Designing a minibinder against a bacterial thioesterase superfamily protein

An exposed strand edge beside a helix poses two chemical problems at once: the strand's backbone needs hydrogen-bond partners, while the nonpolar side chains nearby need covering. The target, a bacterial thioesterase superfamily protein, presents such a site to a 73-residue minibinder. Binding has not been measured, and every structure and outcome here comes from structure prediction.

Target sequence: MNPLESLHVGLQGKESVVVRDELTVRHHLPTMPAVYGTPMMIYLMEVAAANAIHPLLPAGWVSVGAEVNIKHLAATPIGRTVTATAFVVGIEGRLVRFNVKAHDGVRVIGEGTHVRGVIDLQKFEERLAKE

Starting binder sequence: MLAELNLPGYTLEFETSYPSPDDAVVTVRATDEDGNEVAEVTARASSPREAEREMRRALAEVLAAVAEDARRR

Here is the predicted structure of the unmutated complex.
Amino acid sequence: MNPLESLHVGLQGKESVVVRDELTVRHHLPTMPAVYGTPMMIYLMEVAAANAIHPLLPAGWVSVGAEVNIKHLAATPIGRTVTATAFVVGIEGRLVRFNVKAHDGVRVIGEGTHVRGVIDLQKFEERLAKE
Amino acid sequence: MLAELNLPGYTLEFETSYPSPDDAVVTVRATDEDGNEVAEVTARASSPREAEREMRRALAEVLAAVAEDARRR
Repeated sequence: MNPLESLHVGLQGKESVVVRDELTVRHHLPTMPAVYGTPMMIYLMEVAAANAIHPLLPAGWVSVGAEVNIKHLAATPIGRTVTATAFVVGIEGRLVRFNVKAHDGVRVIGEGTHVRGVIDLQKFEERLAKE
Repeated sequence: MLAELNLPGYTLEFETSYPSPDDAVVTVRATDEDGNEVAEVTARASSPREAEREMRRALAEVLAAVAEDARRR
């Protein structure tokens, strides 16, 4: 079986969030400005990438992050909606490569590339449990 | 029809959003090569497992619409 059989270049995924205090740098570092955290933007972009392919994977198969190369280009205050978009640009073996972007409604705030590996979840968990 | 579609000329987009922490909205969209929307199916979910189920259901509906659109070309 080829778990990537239904995947192709051009698939897209999206994820959106409203920036709340909990998603800002200030939440974790109180002396910092209340702006959307870089790790939270990266997480949103990873979720957007997973969204692009997960519904087309066979039951029992998932994707996991393998590579992140992302720049955070602009600050976003509390109250804006950040939308991450991922676009499949390559498939090689069990690896899926994405271009990713984030926009806060005012401007592009992040961009880069991401790689996800497609795995059999049960076999993966079994291997980890035996370590 | 739902088992496998060759999708030349169509693009699929999958989206999840959380209007509130326990309230997910899932959307599947298909557009043709000219950028025209062929189908959009949206559903709500109250858990991650429900969101996954609803996304797959929405995908099946979108793929059916794509298949019908492709037959009419």

At the start, Leu12, Phe14 and Thr16 of the binder's first strand pair with the backbone of target Gln12 and Lys14. The binder's helix rests against target His54, Pro55 and Leu56. Each step mutates the incumbent, the best design so far, and mutations carry forward only when they produce a new incumbent. Residues belong to the binder unless marked as the target's.

Step 1. What does Phe14→Ile do in the first strand?

Result: It is predicted to diminish binding. Phe14 pairs with the target strand and packs against target Asn51, Ala52, Pro55 and Leu56, whereas the variant cannot be placed with confidence. Isoleucine is also nonpolar, but probably cannot cover this patch as a flat ring does.

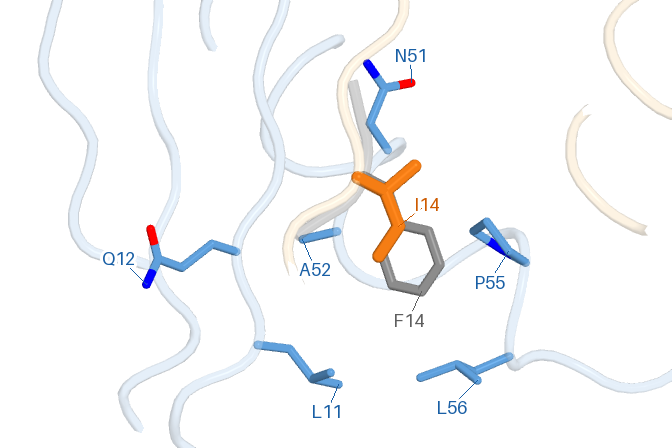
Phe14→Ile, with the old side chain gray, the new one orange and target residues, including Asn51, Ala52, Pro55 and Leu56, blue. The close-ups each come from a single predicted structure, whose polar contacts are dashed; the text goes by what most predictions agree on, which may be fewer bonds.

Step 2. How does Leu7→Ile/Phe14→Tyr, in a loop and the first strand, fare?

Result: The calculation disfavors it, and no reliable pose emerges. Leu7 has no steady target contact, so suspicion falls on tyrosine's hydroxyl, which may be costly to bury in a largely nonpolar patch. The two effects are not separated, however.

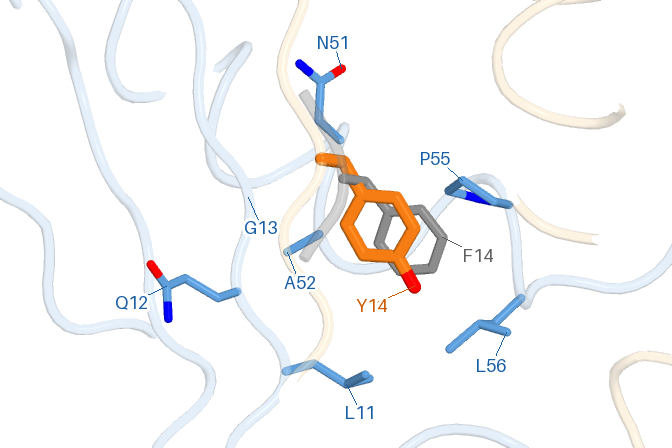
Phe14→Tyr beside target Asn51, Ala52, Pro55 and Leu56.

Step 3. What follows from Thr16→Tyr, farther along the strand?

Result: Binding is predicted to diminish. Thr16 makes a backbone hydrogen bond with target Lys14, and with tyrosine the docking becomes uncertain. Threonine's small, branched side chain suits a strand, and a large ring may fit poorly here.

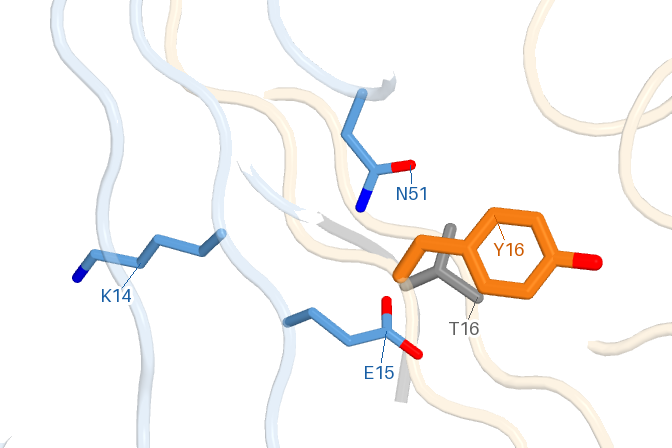
Thr16→Tyr near target Lys14, Glu15 and Asn51.

Step 4. Does Glu50→Asp, in the helix, matter?

Result: Predicted binding is essentially unchanged, and the incumbent stays. The charge is conserved, and neither side chain steadily touches the target.

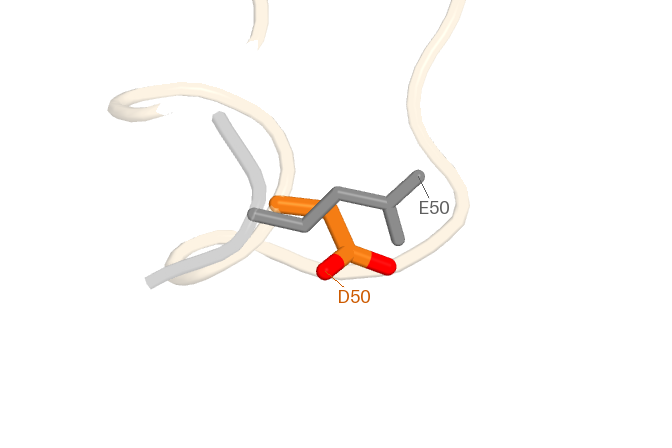
Glu50→Asp, with no target residue close enough to draw.

Step 5. What is the effect of Glu13→His in the first strand?

Result: This mutation is disfavored by the calculation. Glu13 lies against target Gln12 and Lys14 and forms a salt bridge with that lysine. The variant has no dependable pose, perhaps partly because a mostly neutral ring cannot replace the negative charge.

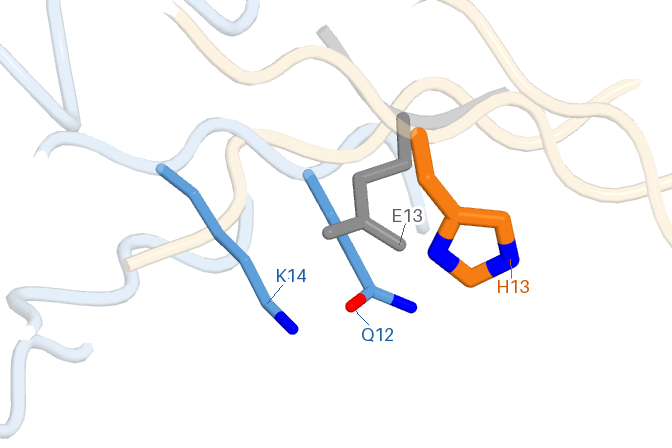
Glu13→His beside target Gln12 and Lys14.

Step 6. What does Thr31→Phe do in the second strand?

Result: It is predicted to boost binding and gives a new incumbent. Neither residue has a steady target contact, so the effect appears indirect. Tyr10 and Thr11 gain hydrogen bonds to target His8, and Thr11 also bonds to the backbone of target Gly10, while Arg56 loses its bond to the backbone of target Leu57. The ring may adjust how the binder's sheet sits.

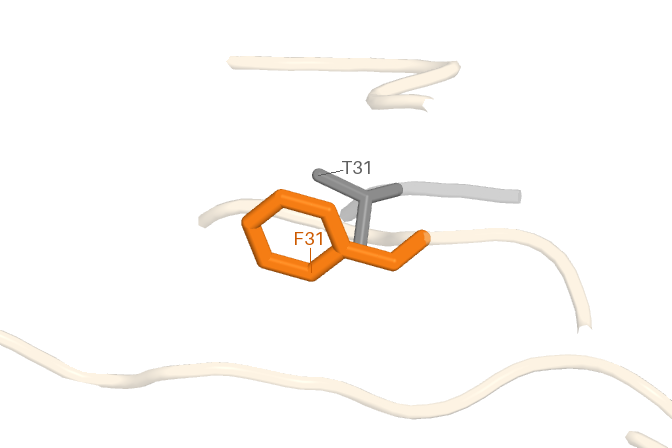
Thr31→Phe, with no target residue within drawing range.

Step 7. How do the neighboring mutations Glu13→Trp/Phe14→Tyr fare?

Result: The calculation strongly disfavors them and cannot settle on a pose. Tryptophan cannot form the salt bridge to target Lys14, and tyrosine again brings a hydroxyl toward target Ala52, Pro55 and Leu56. Either or both could be responsible.

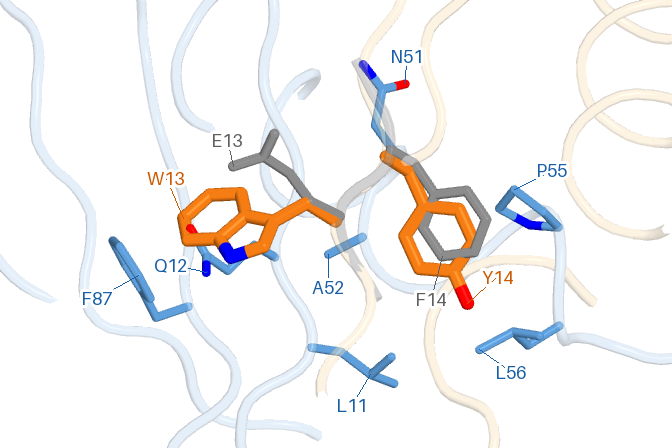
Glu13→Trp/Phe14→Tyr with target Gln12, Ala52, Pro55, Leu56 and Phe87.

Step 8. What comes of Leu5→Ala/Ala60→Pro, in a loop and the helix?

Result: The pair is favored by the calculation and joins Phe31 in the incumbent. Ala5 grazes target Ser6, His8 and Leu56, where Leu5 has no steady contact, and position 60 has none before or after. Elsewhere, Tyr18 gains backbone pairing with target Ser16, Pro21 meets target Arg20, and Met55 reaches target Asn51. Arg29 is no longer near the like charge of target Lys14, though hydrogen bonds from Tyr10 to target His8 and from Arg56 to target Pro55 disappear.

Proline usually disturbs a helix, so a shift in the binder's shape is plausible, but neither mutation can be credited alone.

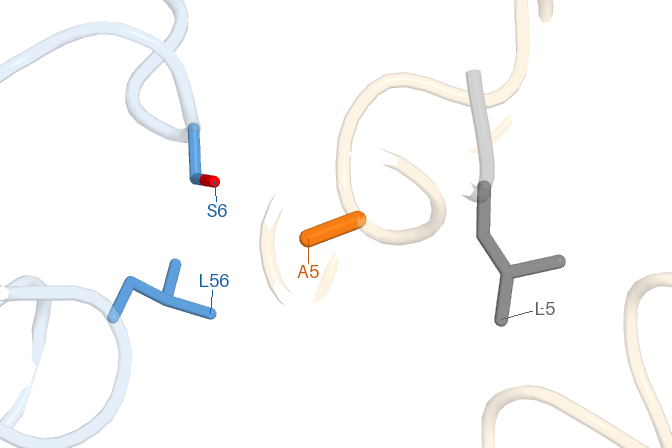
Leu5→Ala near target Ser6 and Leu56.

Step 9. What about Thr11→Asn/Arg56→Ala, in the first strand and the helix?

Result: Binding is predicted to diminish sharply, and the binder's placement becomes unreliable. Thr11 hydrogen-bonds to target His8 and the backbone of target Gly10 and Leu11. Arg56 bonds to the backbone of target His54 and rests on target Pro55. Alanine lacks arginine's reach and asparagine suits strands less than threonine, so both may contribute.

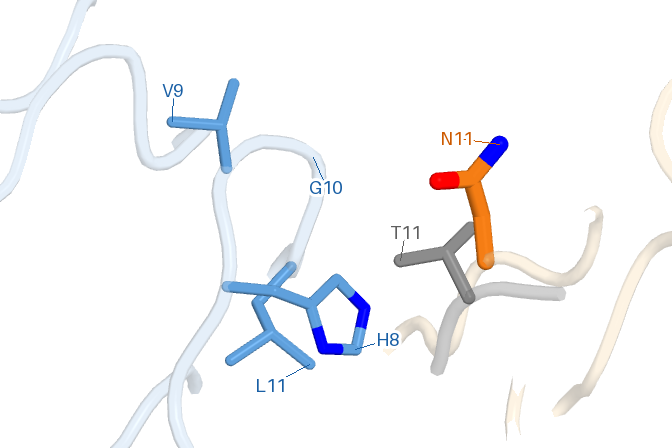
Thr11→Asn beside target His8, Val9, Gly10 and Leu11.

Step 10. How does Glu13→Thr/Phe14→Ile compare with the incumbent?

Result: It is heavily disfavored by the calculation, with no trustworthy pose. Both new residues are good strand formers, but that apparently cannot replace the charge facing target Lys14 and the ring against the target helix.

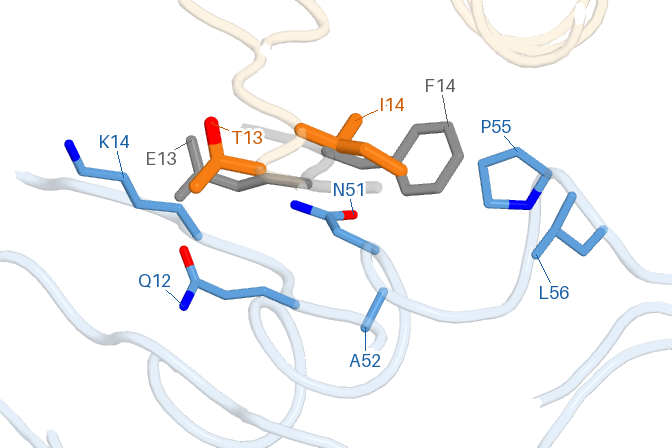
Glu13→Thr/Phe14→Ile with target Gln12, Lys14, Pro55 and Leu56.

Step 11. What does Ser17→Asp do in the first strand?

Result: The calculation is indifferent, so the incumbent is retained. Ser17 only brushes target Ser16, whereas aspartate packs against it, with no evident benefit from the closer contact.

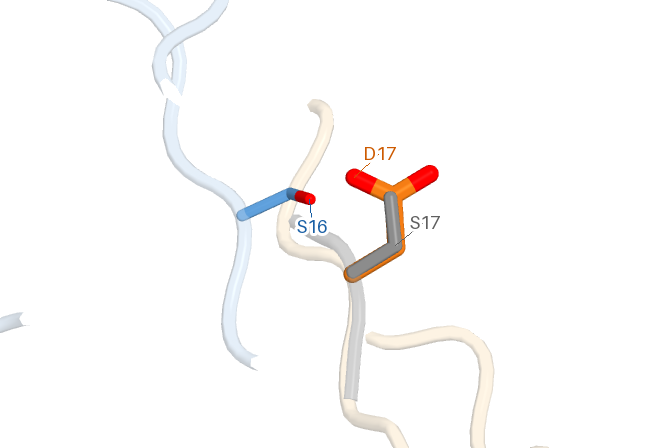
Ser17→Asp beside target Ser16.

Step 12. What is the effect of Arg56→Ile in the helix?

Result: It is predicted to diminish binding greatly, and no convincing complex forms. Isoleucine might still cover target Pro55, but its side chain cannot hydrogen-bond to the backbone of target His54. Arginine's length and polar tip therefore seem to matter, consistent with step 9.

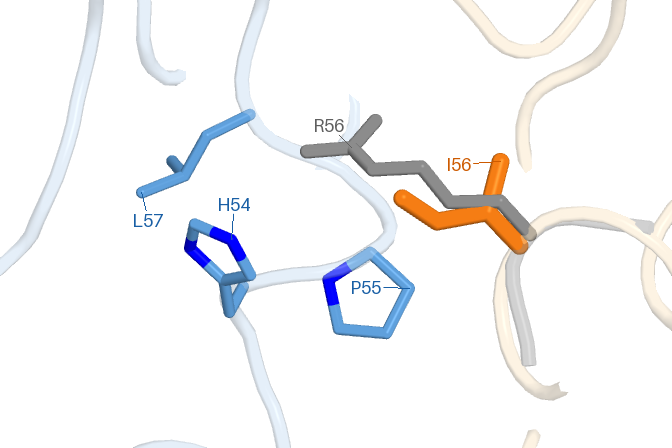
Arg56→Ile near target His54, Pro55 and Leu57.

Step 13. What happens with Glu13→Ala?

Result: The calculation disfavors it. Alanine still touches target Gln12 but loses both packing and the salt bridge with target Lys14, and Pro21 parts from target Arg20. The charge pair thus appears useful, though a pose survives without it, so its loss may not be the whole explanation for step 5.

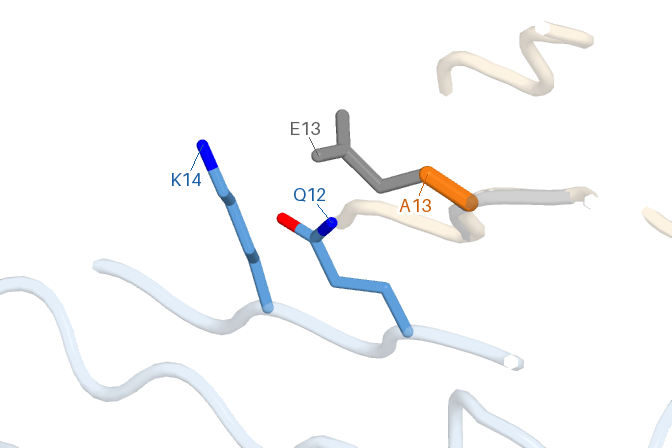
Glu13→Ala beside target Gln12 and Lys14.

Step 14. Does Ala3→Gly, near the amino terminus, matter?

Result: Predicted binding stays about level, and the mutation is not kept. A faint contact with target Ser6 vanishes, as do Leu2's contacts with target Ser6 and Leu56, suggesting that this tip contributes little.

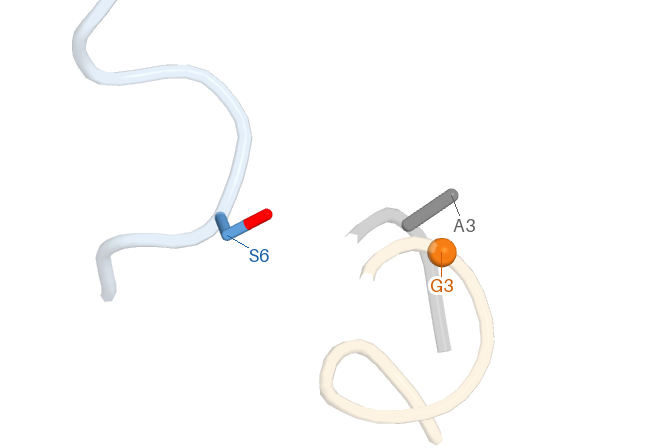
Ala3→Gly near target Ser6.

Step 15. How does Thr16→His fare?

Result: It is predicted to diminish binding. Backbone pairing with target Lys14 and Ser16 persists, but the side chain trades target Glu15 for target Asn51, and Met55 loses its own contact with that asparagine. The ring may displace a useful neighbor, which together with step 3 suggests limited room.

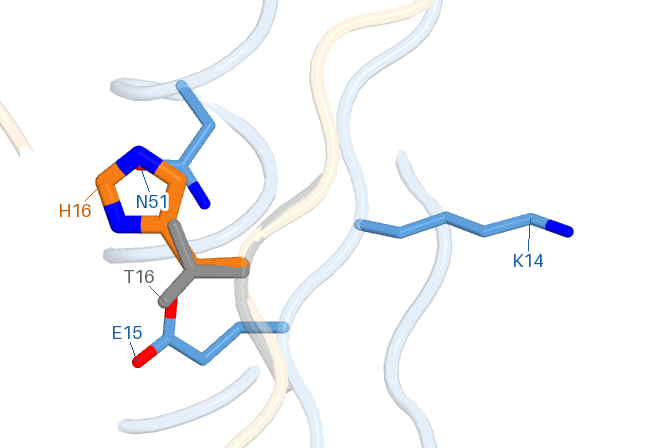
Thr16→His among target Lys14, Glu15 and Asn51.

Step 16. What follows from Glu15→Arg/Met55→Asp, in the first strand and the helix?

Result: This pair is strongly disfavored by the calculation, leaving the pose unresolved. Binder Glu15 lies against target Lys14, which could repel arginine. Met55 packs against target Asn51 and Pro55, where a short, charged aspartate would probably be a poor substitute. Their separate costs are unknown.

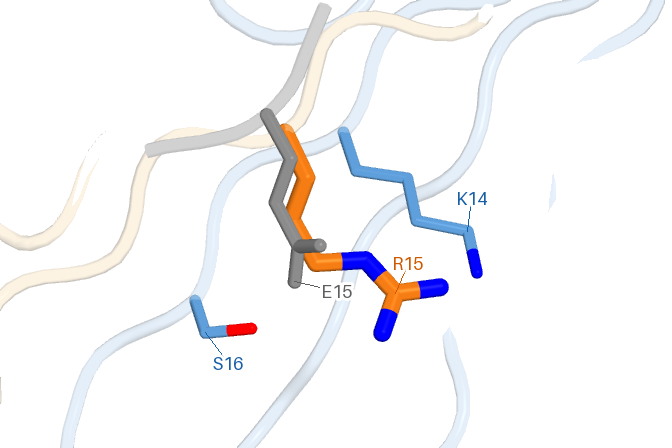
Glu15→Arg beside target Lys14 and Ser16.

Step 17. What does Phe14→Leu do?

Result: Binding is predicted to diminish steeply, and the variant has no confident placement. Like isoleucine, leucine keeps the nonpolar character but loses the ring. The patch formed by target Asn51, Ala52, Pro55 and Leu56 seems to select for shape as well as hydrophobicity.

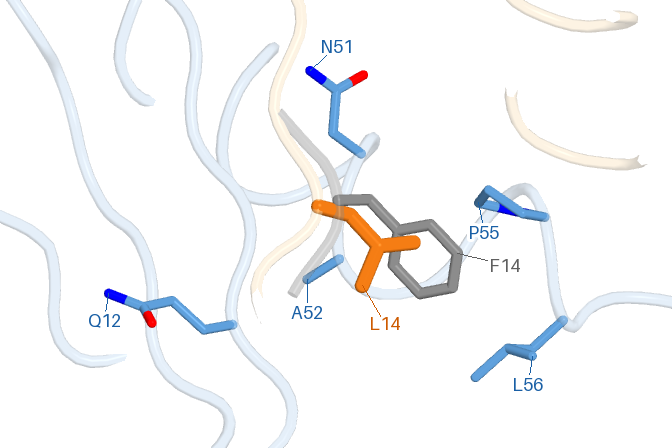
Phe14→Leu with target Asn51, Ala52, Pro55 and Leu56.

Step 18. What comes of Tyr18→Trp, late in the first strand?

Result: It is predicted to boost binding and enters the incumbent. Tryptophan keeps tyrosine's packing against target Glu15 and backbone pairing with target Ser16. It adds a hydrogen bond to target Glu15, packing against target Val17 and backbone pairing with target Val18, while Ser17 gains a hydrogen bond to target Ser16. The larger ring, with its NH donor, plausibly steadies a longer stretch of paired strand.

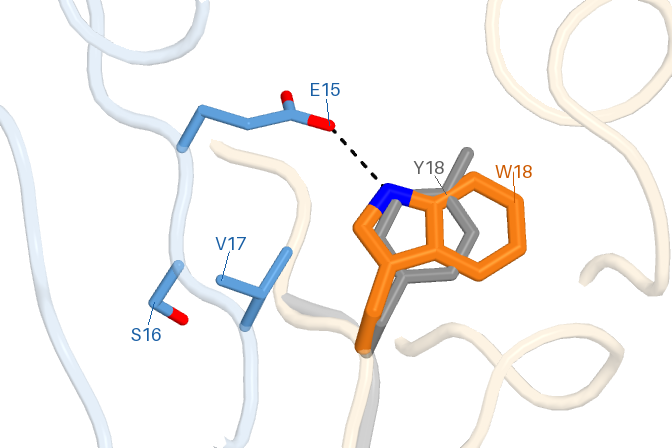
Tyr18→Trp beside target Glu15, Ser16 and Val17.

The best design overall carries Leu5→Ala/Tyr18→Trp/Thr31→Phe/Ala60→Pro. The calculation favors it far above the start and models its interface confidently.

Final binder sequence: MLAEANLPGYTLEFETSWPSPDDAVVTVRAFDEDGNEVAEVTARASSPREAEREMRRALPEVLAAVAEDARRR

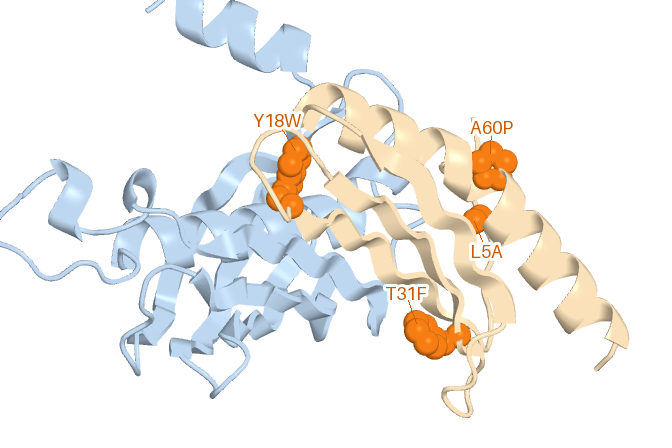
The final complex, with the target pale blue, the binder pale orange and side chains that differ from the start as orange spheres.

For this target, the predictions favor a binder strand whose positions 12, 14, 16 and 18 pair with the target backbone from Gln12 to Val18. Along it they prefer glutamate at 13 for target Lys14, phenylalanine at 14 against the target helix, compact threonine at 16, and tryptophan at 18 over target Glu15 and Val17. In the binder's helix, nonpolar Met55 and Leu59 cover target Pro55 and Leu56, and Glu52 hydrogen-bonds to target His54. Arginine is preferred at 56, although it is not among the final model's main contacts. Phe31 and the Ala5/Pro60 pair seem to help largely indirectly.

The predictions argue against isoleucine or leucine at 14, rings at 16, removing the charge at 13 and isoleucine at 56. Tyrosine at 14, asparagine at 11, arginine at 15 and aspartate at 55 also look unpromising, though each appears only alongside another mutation.